Substitutions in a minibinder against a Vibrio AsnC family regulator

The target, a Vibrio transcriptional regulator of the AsnC family, or possibly one domain of it: MEKVEEAGYIDGYRALLNRKKLGIQISSFTLITMGNHEEESTLPFEEFAKETEWIVMCHCISGGADYMVHLVAKDMDEFFERISSLRRIKGVSGLQSNISVKEIKSGTQMPLS

The starting design, a 64-residue minibinder: DAMLIMKIRMSRSFRAQLEAKLRVARSRPGTEDNRRYIRDLEEILAFVRAAYARAMAEYRRRNQ

In silico complex, binder last:
């Protein structure tokens, strides 16, 4: 019997966590603009995003900005620290952040059909 | 003092945006979903207002 795991349809498993029970008060979506798009300029940002636990999602996007970052923080002070650390990454030239006020749908599930 | 100026500017902007959303939400019918949304907006706005107030107080203290 063929299993979906053996066919490569499942990339892994993850639990859905309740943000309120984790004490997370701030969730934001931050647009990042790079000053230069050479690989040497973008790799430090991408590696930082991969290694940073409070960045819960990051995509390279089309349009006026280069990346969309979903980040979390326990409060506004921690949020400002985390924004400041993003701003200091080599190659980051611009940053626009918006606080998430309502989560309409959670998870990153792909439709199967 | 770039960090302090950043906090003031971002908090002020977030406050204005949240106050606008709250105004719109309060003009809508009082469904359970909308009442929950209003409470969530009020909670976030309280955090933002407190952060703005702290940043402004520090700014004024440094510029006495």
């Amino acid at each position: 019997m063929e299993k979906v795991e053996e066919a490569g349809y499942i990339d892994g498993y993850r639990a859905l966590l309740n943000r309120k029970k984790l004490g997370i008060q701030i969730s934001s979506f931050t647009l990042i603009t790079m000053g230069n798009h050479e690989e040497e300029s973008t790799l430090p940002f991408e590696e930082f995003a991969k290694e940073t636990e409070w960045i819960v999602m990051c995509h390279c996007i089309s349009g006026g900005a280069d990346y969309m970052v979903h980040l979390v923080a326990k409060d506004m002070d921690e949020f400002f620290e985390r924004i400041s650390s993003l701003r200091r990454i080599k190659g980051v030239s611009g940053l626009q952040s918006n606080i998430s006020v309502k989560e309409i749908k959670s998870g990153t599930q792909m439709p199967l059909s | 003092d770039a960090m302090l100026i950043m906090k003031i500017r971002m908090s002020r902007s977030f406050r204005a945006q949240l106050e606008a959303k709250l105004r719109v939400a309060r003009s809508r019918p009082g469904t359970e979903d909308n009442r929950r949304y209003i409470r969530d907006l009020e909670e976030i706005l309280a955090f933002v207002r407190a952060a703005y107030a702290r940043a402004m107080a520090e700014y004024r203290r440094r510029n006495q």

The site combines a helical stretch of the target, around M76, F79 and F80, with a strand and loop running from S97 to K102. The binder's first helix lies mainly against the helical stretch, while its second reaches target Q25, M76, D77, V101 and K102. All structures and binding outcomes here come from a model, and none has been measured. Each mutant is made from, and compared with, the best design so far, called the incumbent.

We begin with M3Y, in the binder's first helix, where methionine rests against target F80, E81 and S84. Predicted affinity increases, and the mutant becomes the incumbent. Tyrosine still contacts F80 and S84 and hydrogen bonds to the E81 backbone, while binder M6 now reaches target R87. A ring with a polar tip probably suits this partly greasy, partly polar surface.

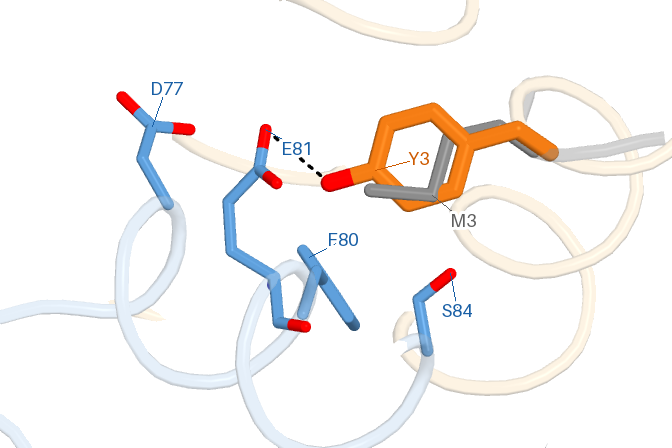
M3Y beside target F80, E81 and S84, with the old side chain gray, the new one orange and target residues blue. Each close-up shows one of several predicted models, with close polar atoms joined by dashes; only those that persist from model to model count as bonds in the text.

F14Y and L18Y come together in the same helix. Binder F14 nestles among target M76, F79, S97 and I99, and L18 only grazes target V101. Predicted affinity is far lower, and the model cannot place the binder with confidence. Burying a hydroxyl or adding bulk could be responsible, but the two substitutions cannot be separated.

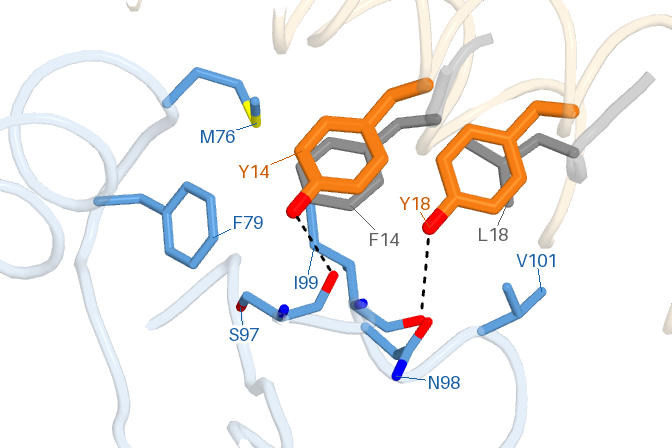
F14Y and L18Y with target M76, F79, I99 and V101.

Y3M restores the original methionine, replacing the ring on target F80 and S84, and Y37R replaces a second-helix ring lying against target V101 and K102. This is a much poorer predicted binder, with no reliable pose. Since the starting design docks with M3, suspicion falls on R37, which could bring positive charge close to K102.

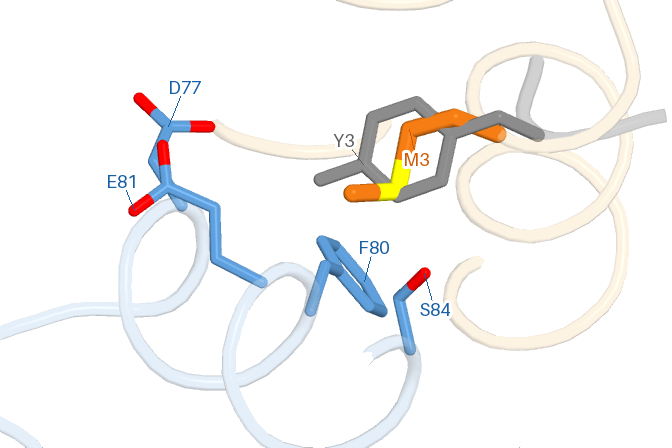
Y3M with target D77, F80, E81 and S84.

The next mutant pairs S11Y, at a serine just brushing target F80, with I44H, at an isoleucine contacting target V101. Predicted affinity decreases. Y11 touches target M76 and F80 and hydrogen bonds to D77 and the M76 backbone, while H44 keeps V101 and bonds to the target's S100 backbone. However, binder Y3 loses target E81 and S84, and binder M10 loses target I83. The new bonds may come at the price of the existing fit.

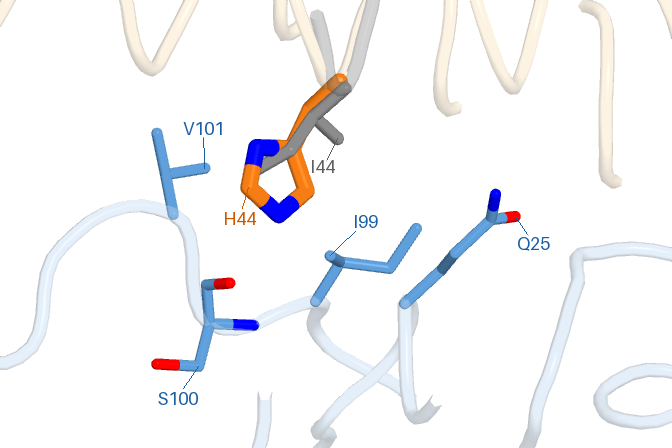
I44H with target Q25, I99, S100 and V101.

Y3W enlarges the ring that bonds to the target's E81 backbone, and F47Y adds a hydroxyl to the second-helix ring against target Q25. The mutant is expected to be a weaker binder. W3 spreads over target F80, I83, S84 and R87 without the hydrogen bond, and Y47 adds target D75. Binder M6 loses target F80 and M10 loses I83, so the tryptophan may be displacing its neighbors, though F47Y could contribute.

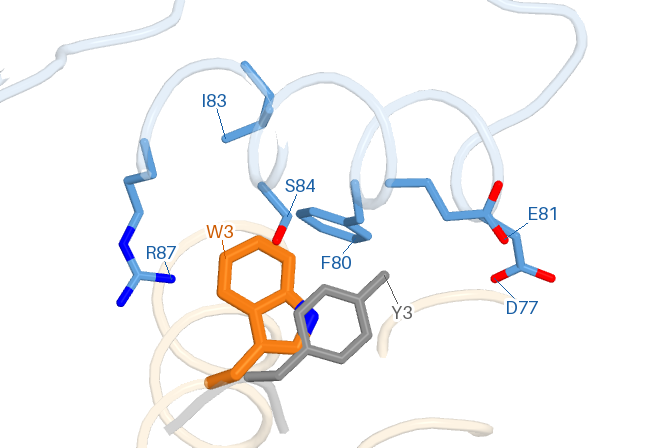
Y3W with target F80, E81, I83, S84 and R87.

K7L changes a first-helix lysine that lies along target F80. It is predicted to be severely damaging, and no dependable pose emerges. Leucine would seem a natural partner for phenylalanine, so that contact does not explain the result.

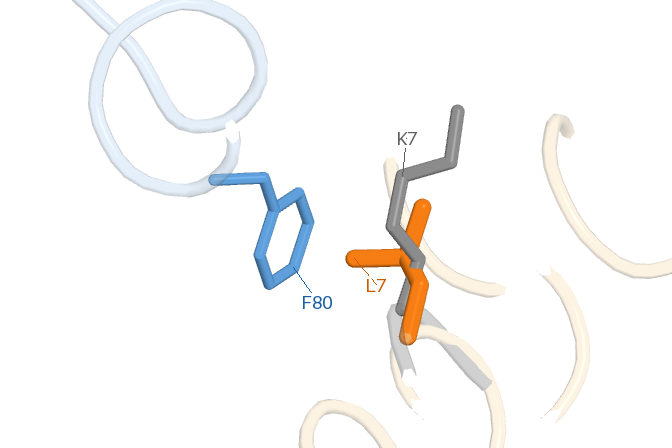
K7L near target F80, with the mutant laid onto the earlier design's pose.

Y3A removes the ring that meets target F80, E81 and S84. Predicted affinity decreases sharply. Alanine makes no lasting contact with the target, presumably because it is too short to reach.

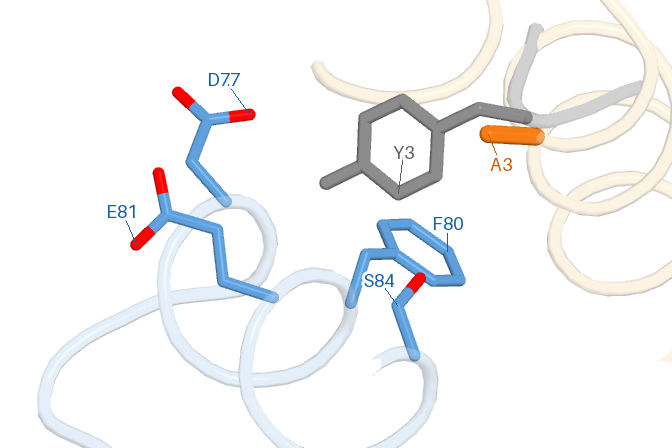
Y3A with target D77, F80, E81 and S84.

Y3E replaces the same ring with an acid, while I44A shortens the side chain against target V101. Predicted affinity is much lower. E3 forms a salt bridge with target R88, but its old contacts are gone, A44 falls away from the target, and binder M6 loses target F80. One ion pair apparently cannot repay the nonpolar contact lost across both helices.

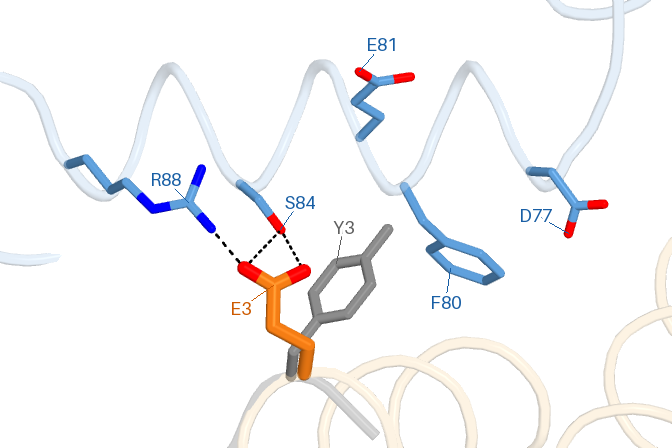
Y3E with target F80, E81, S84 and R88.

M10I alters a first-helix methionine set against target F79, F80 and I83, and D40L removes a second-helix salt bridge to target K20. The mutant is expected to be a far weaker binder, and its placement is uncertain. Branched isoleucine may fit badly where flexible methionine sat, or the lost charge pair may matter, or both.

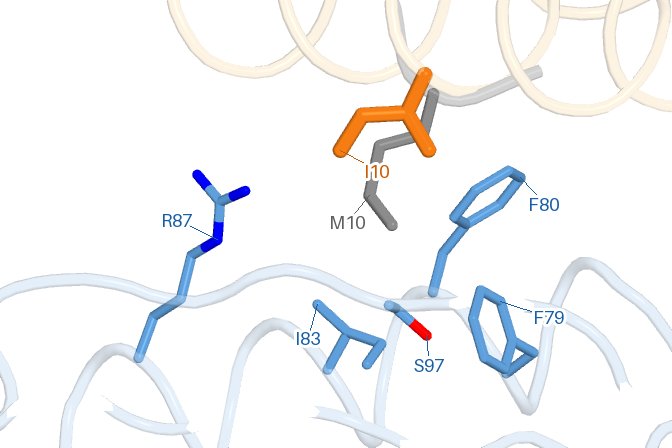
M10I near target F79, F80 and I83, with the mutant laid onto the earlier design's pose.

K7E reverses the charge of the lysine on target F80. Predicted affinity is far lower, again without a trustworthy pose. Leucine and glutamate both lack lysine's length and positive charge. Either property might matter near the target's acidic D77 and E81, although the lysine shows no salt bridge to them.

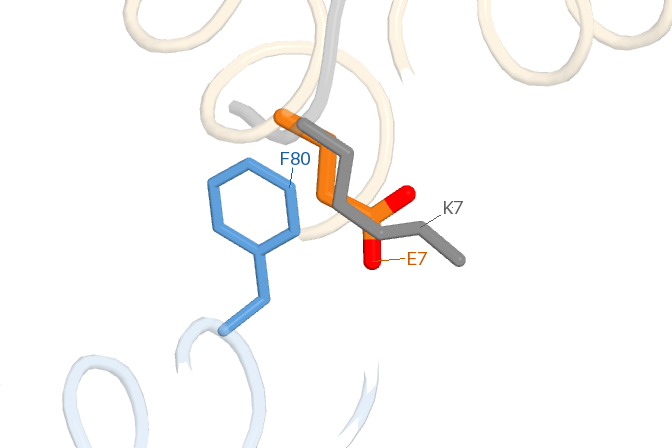
K7E beside target F80.

In the second helix, F47M replaces the ring against target Q25, and R54N replaces an arginine paired with target D77. The combination is predicted to be advantageous and becomes the incumbent, carrying Y3 with it. M47 touches target Q25 and I26, whereas N54 has no persistent contact. The flexible methionine may settle more easily, but neither substitution can be credited alone. The D77 salt bridge appears dispensable here.

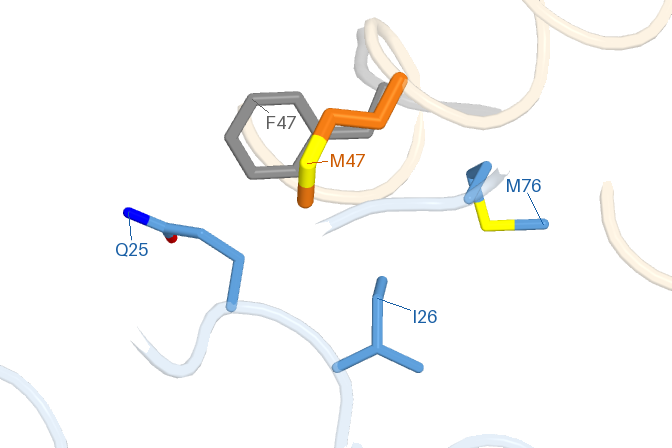
F47M with target Q25, I26 and M76.

R12E changes a first-helix residue with no regular target contact, and M47A trims the methionine on target Q25 and I26. Predicted affinity is essentially unchanged, so the incumbent stays. E12 also stays clear of the target, and A47 only skims target Q25 and M76. Position 47 seems not to need a large side chain.

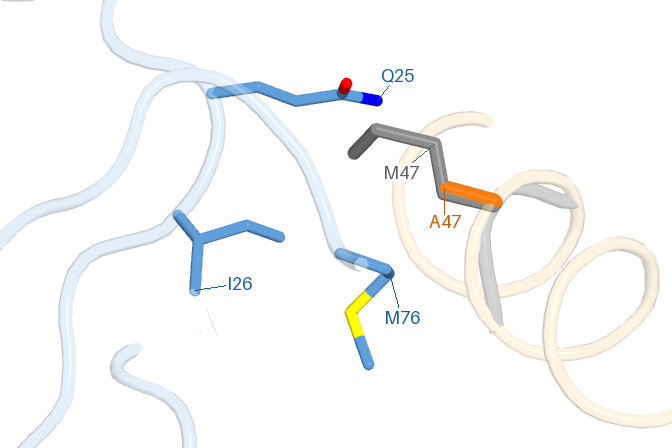
M47A with target Q25, I26 and M76.

A51E puts an acid in place of a second-helix alanine that sits against target M76 and F80. The result is a much poorer predicted binder. Glutamate keeps both contacts but comes close to target D77, and binder F14 now touches target F80. Crowding in a snug spot is a likely cause, perhaps compounded by repulsion between the acids.

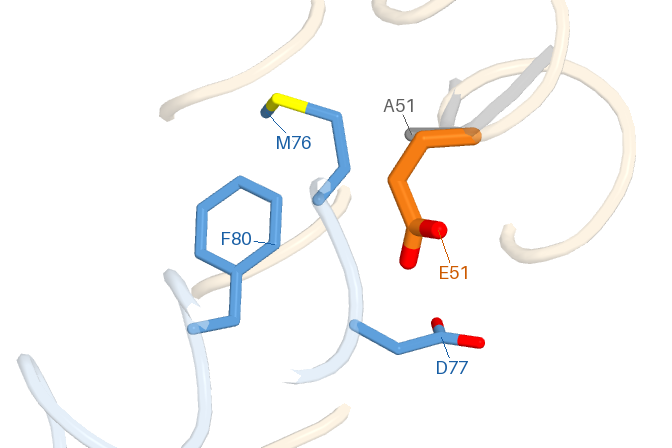
A51E with target M76, D77 and F80.

E43R changes a second-helix glutamate that makes no sustained target contact, and M47A again trims the side chain on target Q25 and I26. Predicted affinity is higher, and both substitutions enter the incumbent. R43 hydrogen bonds to Q25 despite approaching the like charge of target K20, while A47 just grazes target M76. Since M47A brought no gain alongside R12E, the arginine probably supplies the benefit, possibly using room the alanine leaves.

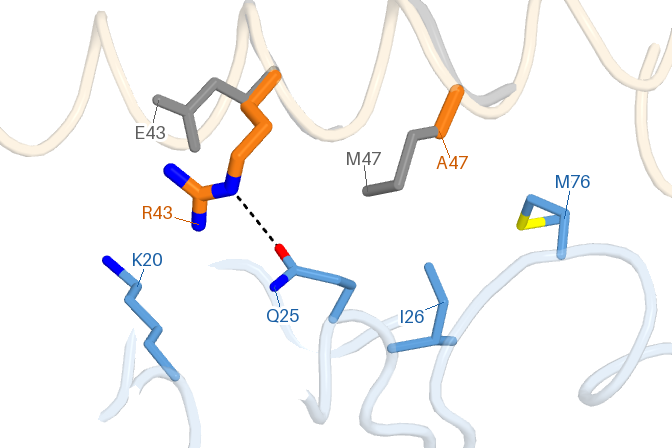
M47A and E43R with target K20, Q25, I26 and M76.

Y37H changes the ring against target V101 and K102, and I44L reshapes the side chain now contacting target I99 and V101. The pair is predicted to be tolerated, with no clear gain, and is not kept. Both new residues retain those partners, though binder K21 loses V101. Similar chemistry probably allows a similar fit.

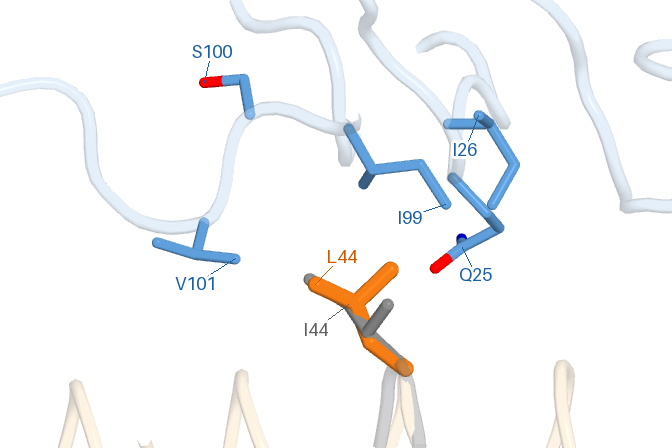
I44L with target Q25, I26, I99, S100 and V101.

I44L, at the contact with target I99 and V101, is now combined with A51Q, at the alanine against target M76. Predicted affinity decreases steeply. L44 keeps only I99, Q51 touches M76 and target F80 and hydrogen bonds to target D77, and binder M6 gains target I83. Glutamine is uncharged, so the parallel with A51E suggests that size is the problem at position 51.

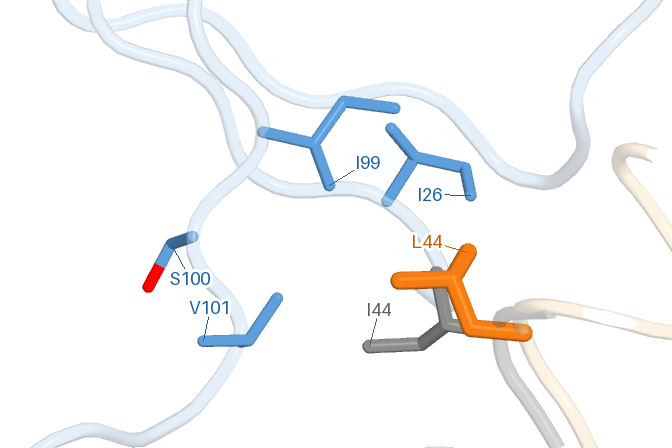
I44L with target I26, I99, S100 and V101.

F14M replaces the ring among target M76, F79, S97 and I99 with a flexible chain. Predicted affinity is lower. Methionine holds F79 and I99 but loses M76 and S97, while binder A51 gains target F80. The broad ring probably fills this hollow more completely.

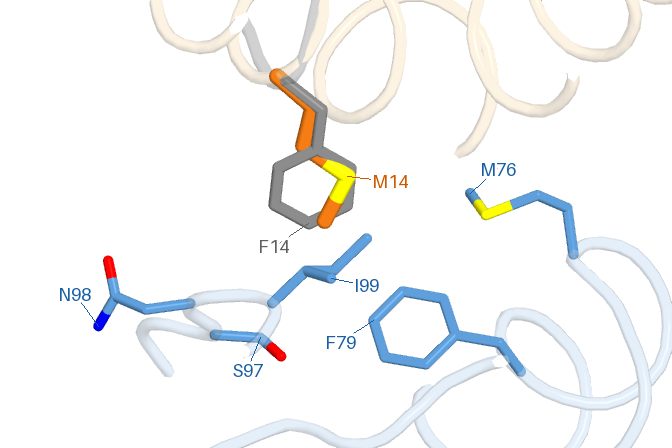
F14M with target M76, F79, S97 and I99.

I44L is also made alone, at the isoleucine on target I99 and V101. Predicted affinity stays about level, and the incumbent remains. Leucine keeps I99 and gives up V101, and binder A51 gains target F80. This neutral result points to A51Q as the damaging half of the earlier pair.

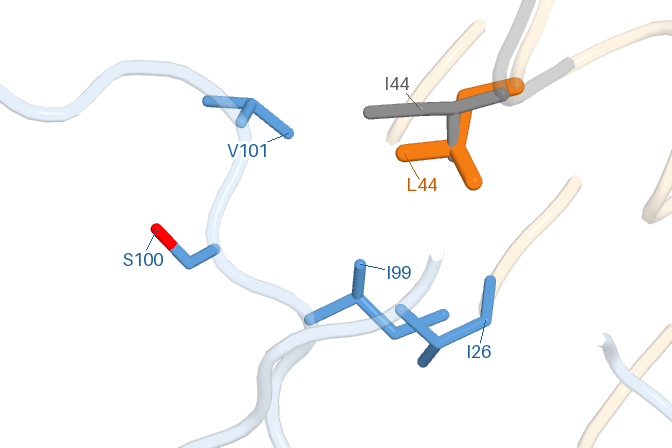
I44L with target I26, I99, S100 and V101.

The best design carries M3Y, E43R, F47A and R54N. It has a confidently modelled interface and is a far better predicted binder than the starting design.

Its sequence is: DAYLIMKIRMSRSFRAQLEAKLRVARSRPGTEDNRRYIRDLERILAAVRAAYANAMAEYRRRNQ

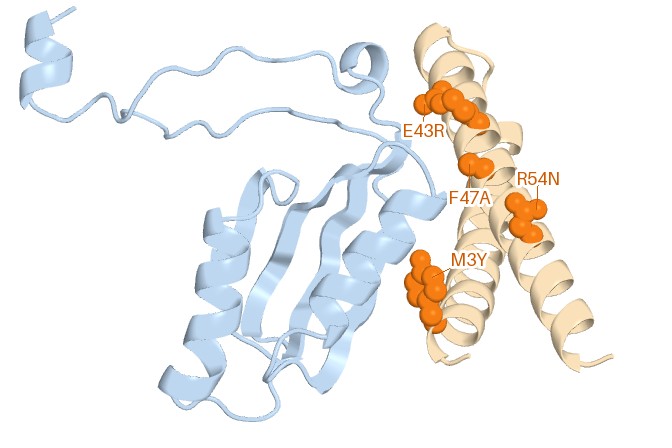
The whole final complex, with the target pale blue, the binder pale orange and side chains that differ from the start as orange spheres.

For this target, the predictions favor a first helix that covers the nonpolar patch around F79 and F80. They prefer tyrosine at binder position 3, where it also bonds to the target's E81 backbone, lysine at 7 and phenylalanine at 14. Binder M6 and M10 complete this face, though neither is varied alone.

On the second helix, they favor an aliphatic side chain such as isoleucine or leucine at 44, a small one at 51, and probably arginine at 43, reaching target Q25 with alanine at 47. Tyrosine or histidine serves at 37. The best design also retains salt bridges from binder D33 and D40 to target K102 and K20, whose separate worth is untested. The predictions argue against shrinking position 3, replacing K7 with leucine or glutamate, enlarging position 51, and trading a close nonpolar fit for extra hydrogen bonds or ion pairs.